# Mutational analysis of a nanobody interface with lipid A deacylase

Target, lipid A deacylase from Pseudomonadaceae: MKTISTVITAILLTIPTIPLAQDYSTSSKEISNNTTYHLNAGVAVGATDAGDMTYRFAIAAPWNVNWLNSTVGYVSGYWDFGYTYWEGGDAAAGNHSLAVAPVFTYNFNTNSQIKPYIEVAIGVAAFSRTRVSNKKLGSAFNFEDRLGLGITFLERQKLGVRVMHYSNGGIKKPNQGVNNYSLFYSYAF

Starting nanobody (VHH): QVQLQESGGGLVQAGGSLRLSCAASGSDANFVIMGWYRQAPGKQRELVAAITEDGITDYANSVKGRFTISRDNAANTVYLQMNSLKPEDTAVYYCNVIVQETDDYRYNYWGQGTQVTVSS

Modelled complex:
Amino acid sequence: MKTISTVITAILLTIPTIPLAQDYSTSSKEISNNTTYHLNAGVAVGATDAGDMTYRFAIAAPWNVNWLNSTVGYVSGYWDFGYTYWEGGDAAAGNHSLAVAPVFTYNFNTNSQIKPYIEVAIGVAAFSRTRVSNKKLGSAFNFEDRLGLGITFLERQKLGVRVMHYSNGGIKKPNQGVNNYSLFYSYAF
Amino acid sequence: QVQLQESGGGLVQAGGSLRLSCAASGSDANFVIMGWYRQAPGKQRELVAAITEDGITDYANSVKGRFTISRDNAANTVYLQMNSLKPEDTAVYYCNVIVQETDDYRYNYWGQGTQVTVSS
């Protein structure tokens, strides 16, 4: 039985080893020099499986890369630094988490001003308590797995939805894991 | 601003050839994709061919083996060599370029279009 954490961990471990071809390194530098925004700021409102609300604030730093460019789309990404407040439920008091993740995006080329993208990530999170919503995490340290769909519009704005899964990967018990389903908005400065 | 200069359209008999060109000019824009779309009367605009900065191509199935796209990155110019033309290739052909504006956003620019007419 495979876990989502095992597959996502393999993706994260391969990110720093993806080689840039000599020609591609020249293309990446050219793209990063054209137009860049240093930071993105974002907010998200979500809920756990149990219906407990979540509120996230995040800062993102774009990588300014253009990998695997094709007529359909291209790969890019950003570093995400997020704070999440988790409202308490019947089983636990409110909780706080800090997370960092490398986020990979696949950006579709379209003929409109609305640019769809998909994002995936495996990151790490630290919780202030080991219980969140109606779940026992077993550890303050957890992996943060992300899958999201969004649009970029008006050059600087993003809107979309995410599902995030937090678990310790089976390293400690209990490891019930918790999901967060959210709607997000971000702006590039 | 990006400006597109299209040329090479016209009237040709079936089985003939035409070569379209589109020169893109403007500031130091990064033209990541250049290509051609076409629109026949009563039909939606469709991709004909596109080529990336690195030479990766994509062709509509109806033109594979007959049309060849190429680009000159130093001149920011894209070419479409159209061989073995058929009456169903009759359409207005539009140059399309895609510029990387930011790491997350690309902008499309379109030519005014050039008529290609293939007589039987």

In the starting complex, the binder's CDR3 lay across target strands bearing Asn66, Tyr74, Lys115 and Lys158 and reached the target loops around Asn109 and Glu155. CDR1 and CDR2 met the target loop containing Ser70 and Thr71. All structures and binding changes described here were computed, and none was observed experimentally. Numbering is sequential along each chain rather than by an antibody scheme, and every mutation is in the binder.

## CDR3 and the adjoining CDR2 patch

Thr102Ser shortened a CDR3 residue that only grazed target Thr35 and Glu155. Predicted binding was essentially unchanged, and the starting design remained the running best. The serine brushed target His38, and the threonine methyl group appeared to contribute little.

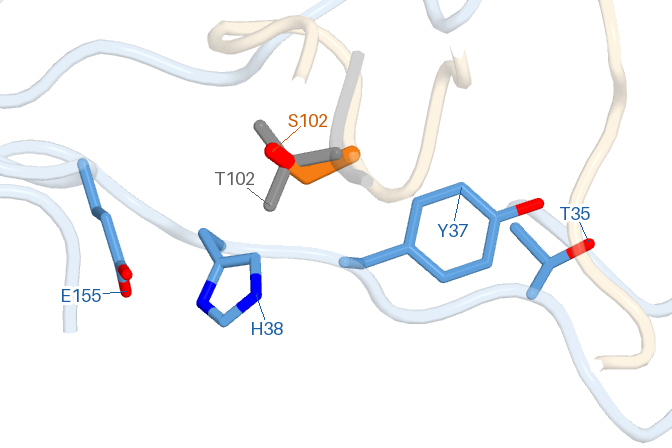
Thr102Ser, with the old side chain in gray, the new one in orange, and target Thr35, Tyr37, His38 and Glu155 in blue. Here and below, any dashes link polar atoms that lie close in one sampled model; the text goes by what most predictions agree on, which may be fewer bonds.

Tyr105Ser removed a CDR3 side chain that hydrogen-bonded to the backbone of target Gln113 and packed against target Gln113, Lys115, Thr152, Phe153 and Glu155. The mutant was predicted to bind far more weakly and was dropped. It could not be placed reliably on the target, probably because serine is too small to cover the surface that the ring had occupied.

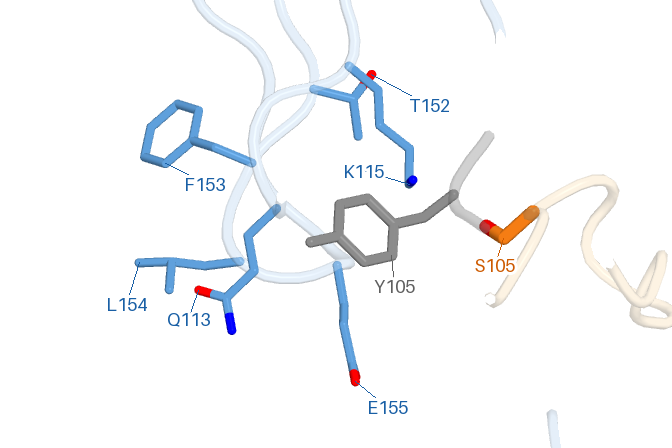
Tyr105Ser with target Gln113, Lys115, Thr152, Phe153 and Glu155.

In CDR2, Thr52Ile replaced a residue resting on target Ser70. This was predicted to improve binding, and the mutant became the running best. Isoleucine kept that contact and also reached target Asn69, suggesting that a larger nonpolar side chain covered this loop more fully.

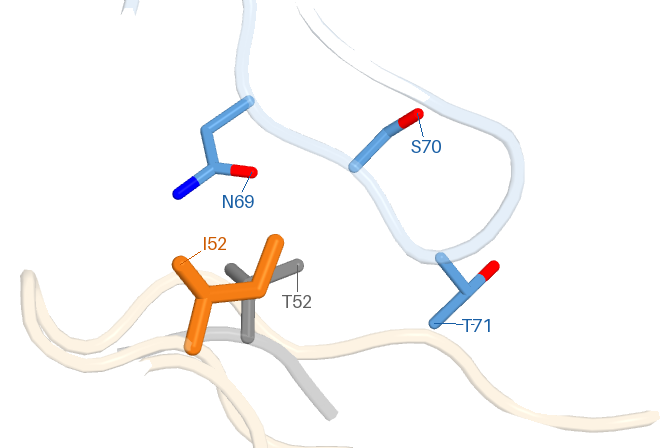
Thr52Ile beside target Asn69, Ser70 and Thr71.

Arg106Ser altered a CDR3 residue that hydrogen-bonded to target Asn69 and Asn109, lay against target Tyr74 and bonded through its backbone to target Lys115. The result was a far poorer predicted binder, so arginine stayed. No dependable binding mode emerged. Serine presumably lacked the reach and the hydrogen-bond donors to bridge these target loops.

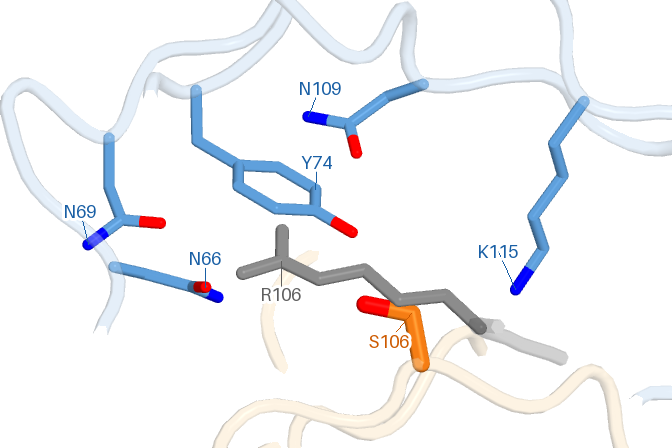
Arg106Ser among target Asn66, Asn69, Tyr74, Asn109 and Lys115.

Glu53Tyr/Asp103Asn/Asp104His removed three acidic side chains. Binder Glu53 had skimmed target Asn69, Asp103 had contacted target Pro62 and Asn64, and Asp104 had formed a salt bridge with target Lys158. The mutant was predicted to bind about as well as the running best and was not kept. Tyr53 remained marginal and His104 lost the salt bridge, while Asn103 hydrogen-bonded to target Asn64 and the backbone of target Tyr37. Gains and losses may have cancelled.

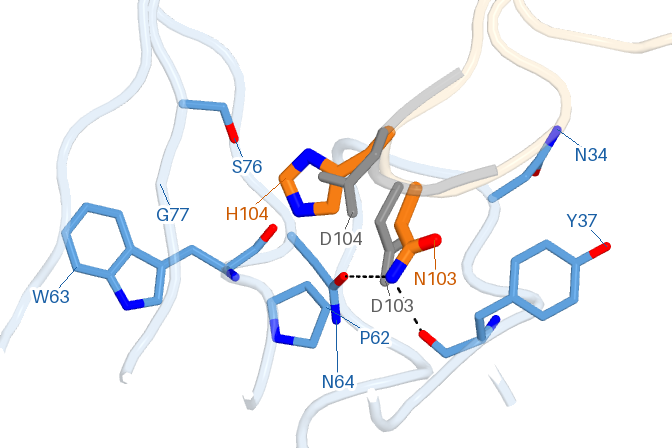
Asp103Asn/Asp104His with target Tyr37, Pro62, Asn64 and Ser76.

Asp103Ser changed only the residue lying against target Pro62 and Asn64. The mutant was predicted to bind more tightly and became the running best, now carrying Thr52Ile/Asp103Ser. Serine retained both contacts and added a hydrogen bond to target Asn64, while binder Gln100 gained one to target Asn66. A small, neutral polar group seemed to suit this spot better than a carboxylate.

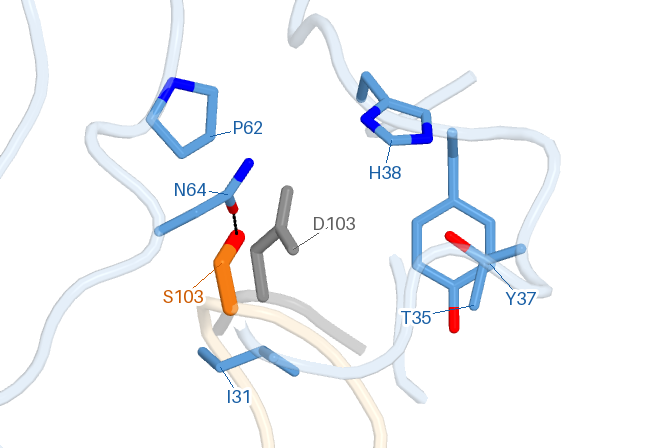
Asp103Ser near target Ile31, Tyr37, Pro62 and Asn64.

Gln100Val exchanged the CDR3 amide bonded to target Asn66 for a short, branched hydrocarbon. It was predicted to impair binding severely and was discarded. Valine made only glancing contact with target Ile31 and Ser32, and the nanobody shifted on the target. This position probably needed a longer, polar side chain to reach a hydrogen-bond partner.

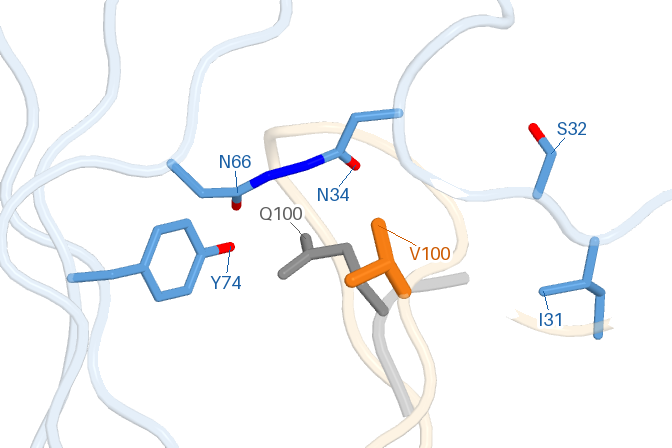
Gln100Val with target Ile31, Ser32, Asn66 and Tyr74.

Ile98Tyr/Tyr105His/Tyr107Arg changed three CDR3 contacts: Ile98 on target Asn109, Tyr105 in the patch around target Lys115 and Phe153, and Tyr107 hydrogen-bonded to target Glu155. The combination was a much poorer predicted binder and was set aside. Tyr98 bonded to the backbone of target Thr110 and Arg107 formed a salt bridge with target Glu155, but His105 lost target Gln113, Lys115 and Phe153. The smaller ring may have cost more than the new bonds supplied, although no mutation was isolated.

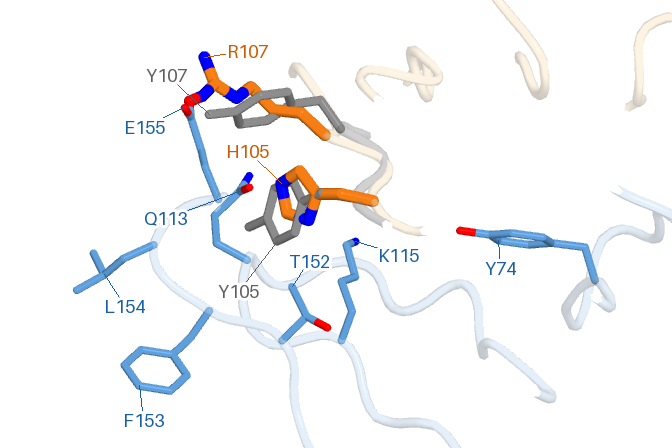
Tyr105His/Tyr107Arg with target Tyr74, Gln113, Lys115, Phe153 and Glu155.

## The interface rim and the base of CDR3

Val32Pro altered a CDR1 residue with no stable target contact. The mutant was predicted to bind much more weakly, leaving the running best unchanged. Proline made no lasting contact either, while binder Ile98 lost its packing against target Asn109 and binder Asn108 its hydrogen bond to target Asn111. Proline restricts the backbone, so the effect in this sequence may have been indirect, through loop shape.

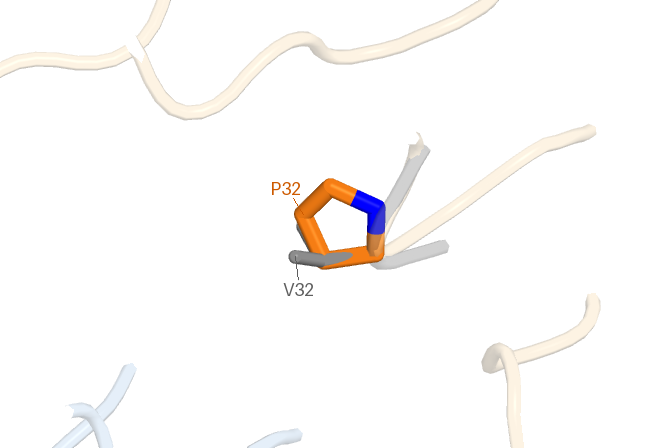
Val32Pro, with no target residue near enough to be drawn.

Asp54Asn neutralized a CDR2 residue that also lacked a persistent partner on the target. This was predicted to impair binding, and aspartate was retained. Asparagine found no partner, and binder Gln100 lost its bond to target Asn66. The local contacts did not explain the result.

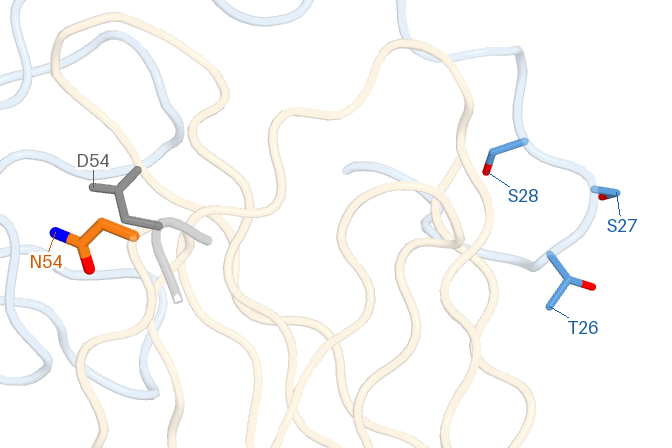
Asp54Asn near target Thr26, Ser27 and Ser28.

In CDR1, Asp28His replaced a residue in faint contact with target Asn34. The mutant was a poorer predicted binder and was not carried forward. Histidine touched the same residue just as lightly. Binder Ser103 lost its hydrogen bond to target Asn64, but the link to the mutation was unclear.

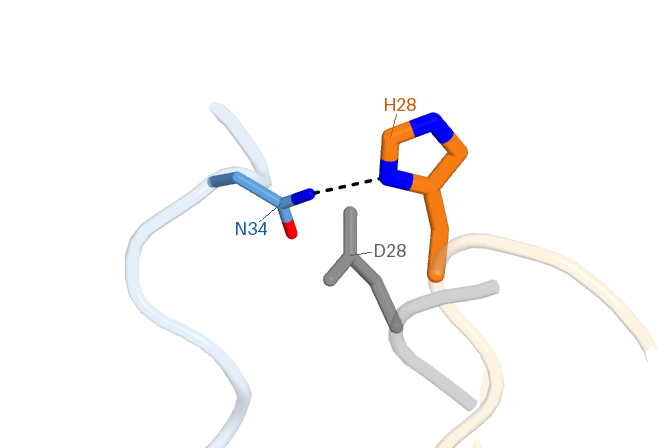
Asp28His beside target Asn34.

Asn108Asp put a charge on a CDR3 residue that both packed against and hydrogen-bonded to target Asn111. Weaker binding was predicted, so asparagine stayed. Aspartate kept the packing without the bond, possibly because its side chain cannot donate hydrogen bonds. New CDR2 contacts, including a salt bridge from binder Glu53 to target Lys29, evidently did not compensate.

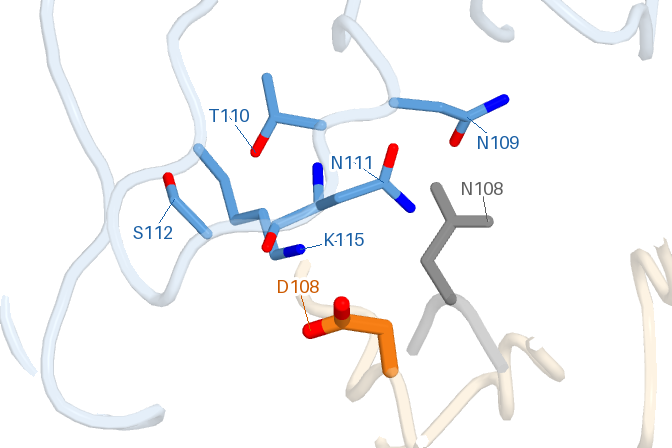
Asn108Asp with target Asn109, Thr110, Asn111, Ser112 and Lys115.

## Contacts across the three CDRs

Asp54Asn/Asp104Asn/Tyr105Leu combined the earlier CDR2 mutation with changes to the salt bridge to target Lys158 and to the ring lying on target Lys115, Thr152, Phe153 and Glu155. This mutant was predicted to bind far more weakly and was rejected. The nanobody moved, Asn104 made only slight contacts, and Leu105 held on to target Glu155 alone. Since Asp54Asn by itself had cost less, the CDR3 pair probably deepened the loss.

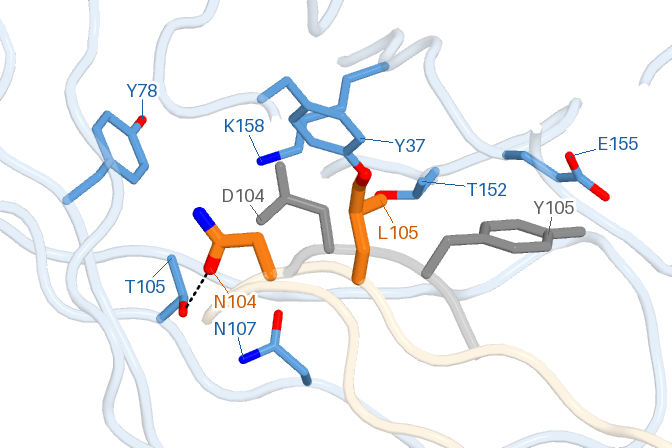
Asp104Asn/Tyr105Leu with target Tyr37, Thr152, Glu155 and Lys158.

Gln100Phe/Tyr105Phe/Arg106Tyr replaced side chains that hydrogen-bonded, respectively, to target Asn66, the target Gln113 backbone, and target Asn69 and Asn109. Together they were predicted to impair binding greatly, and none was kept. The binder settled in a different position with all three rings against the target, but of those bonds only the one to target Asn69 survived, now made by Tyr106. Aromatic packing apparently could not replace the polar network.

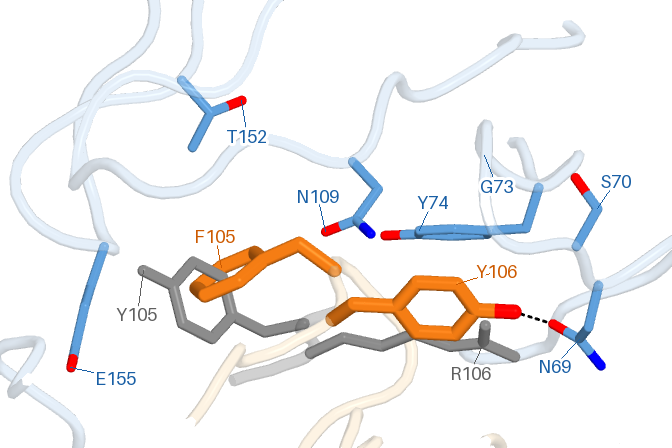
Tyr105Phe/Arg106Tyr with target Asn69, Tyr74, Asn109, Thr152 and Glu155, the old binder overlaid on the new pose.

Glu53Asp shortened a CDR2 side chain that had no consistent target contact in the running best. It gave a poorer predicted binder, and glutamate remained. Aspartate only just reached target Lys29, while binder Tyr105 lost target Phe153 and binder Asn108 lost its bond to target Asn111. Why so conservative a change had these distant effects was not apparent.

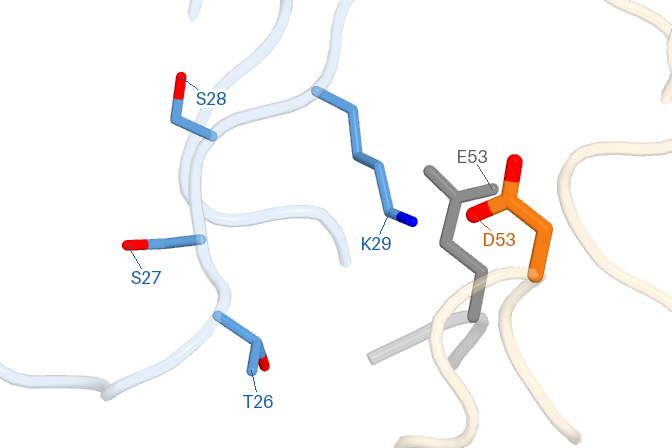
Glu53Asp near target Thr26, Ser27, Ser28 and Lys29.

Val32Pro/Ile98Lys/Glu101Lys changed the non-contacting Val32, the Ile98 that rested on target Asn109, and the Glu101 that lay against the similarly charged target Glu155. The mutant was predicted to bind more tightly and became the running best. The Pro32 backbone hydrogen-bonded to target Asn69. Lys98 still contacted target Asn109 and added bonds to target Asn111 and the Thr110 backbone, despite approaching the positive target Lys115. Lys101 lay against target Glu155 and bonded through its backbone to target Thr35. Relief of acid–acid repulsion and the new bonds may have outweighed the loss of bonds to target Asn64 and Asn66. No single mutation could be credited, and the contrast with Val32Pro alone suggested that the lysines either offset the proline or changed its effect.

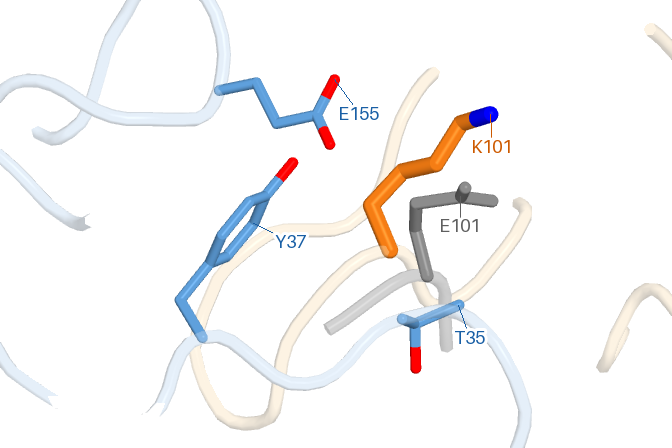
Glu101Lys with target Thr35, Tyr37 and Glu155.

Asn96Thr altered a residue at the start of CDR3 that lightly touched target Asn111. The mutant was a far poorer predicted binder and was dropped. It had no reliable placement on the target, which the loss of so slight a contact did not explain. A β-branched side chain may have disturbed the base of the loop.

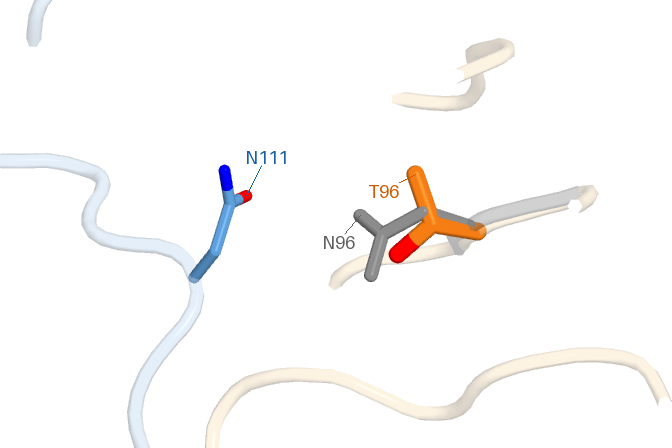
Asn96Thr near target Asn111, with the mutant overlaid on the earlier design's pose.

## The interface as a whole

The best design overall carried Val32Pro/Thr52Ile/Ile98Lys/Glu101Lys/Asp103Ser. It was predicted to bind far more tightly than the starting nanobody, and its interface was modelled with confidence.

Its sequence: QVQLQESGGGLVQAGGSLRLSCAASGSDANFPIMGWYRQAPGKQRELVAAIIEDGITDYANSVKGRFTISRDNAANTVYLQMNSLKPEDTAVYYCNVKVQKTSDYRYNYWGQGTQVTVSS

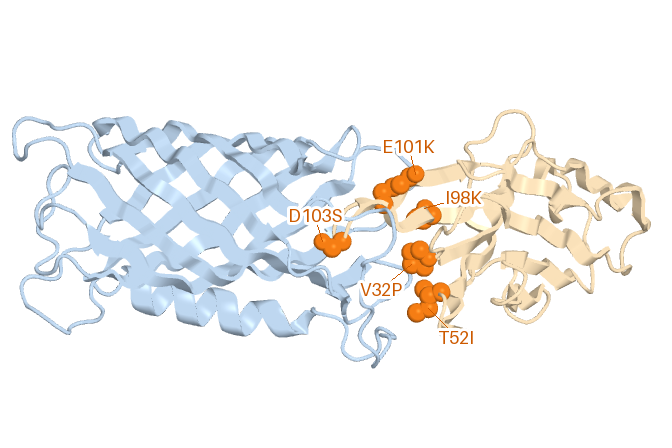
The whole final complex, with the target in pale blue, the binder in pale orange and the side chains that differ from the start as orange spheres.

The predictions favored a binder anchored by CDR3. They called for tyrosine at 105, to cover the patch around target Lys115 and Phe153 and bond to the target Gln113 backbone, and for arginine at 106, to link target Asn69 and Asn109 across Tyr74. Around these, they favored hydrogen-bonding amides at binder positions 100 and 108, a small neutral polar residue at 103, and a larger aliphatic residue at 52 against the target loop from Asn69 to Thr71. Lysines at 98 and 101 with proline at 32 were supported only as a set. Binder Asp104 paired with target Lys158, although its contribution was never isolated.

The predictions argued against shrinking binder residues 105 or 106, trading the polar contacts of CDR3 for hydrophobic ones, or introducing Pro32 alone. They also favored keeping binder Asp28, Glu53, Asp54 and Asn96, where the substitutions tried weakened predicted binding even though the original residues had made little contact at the time.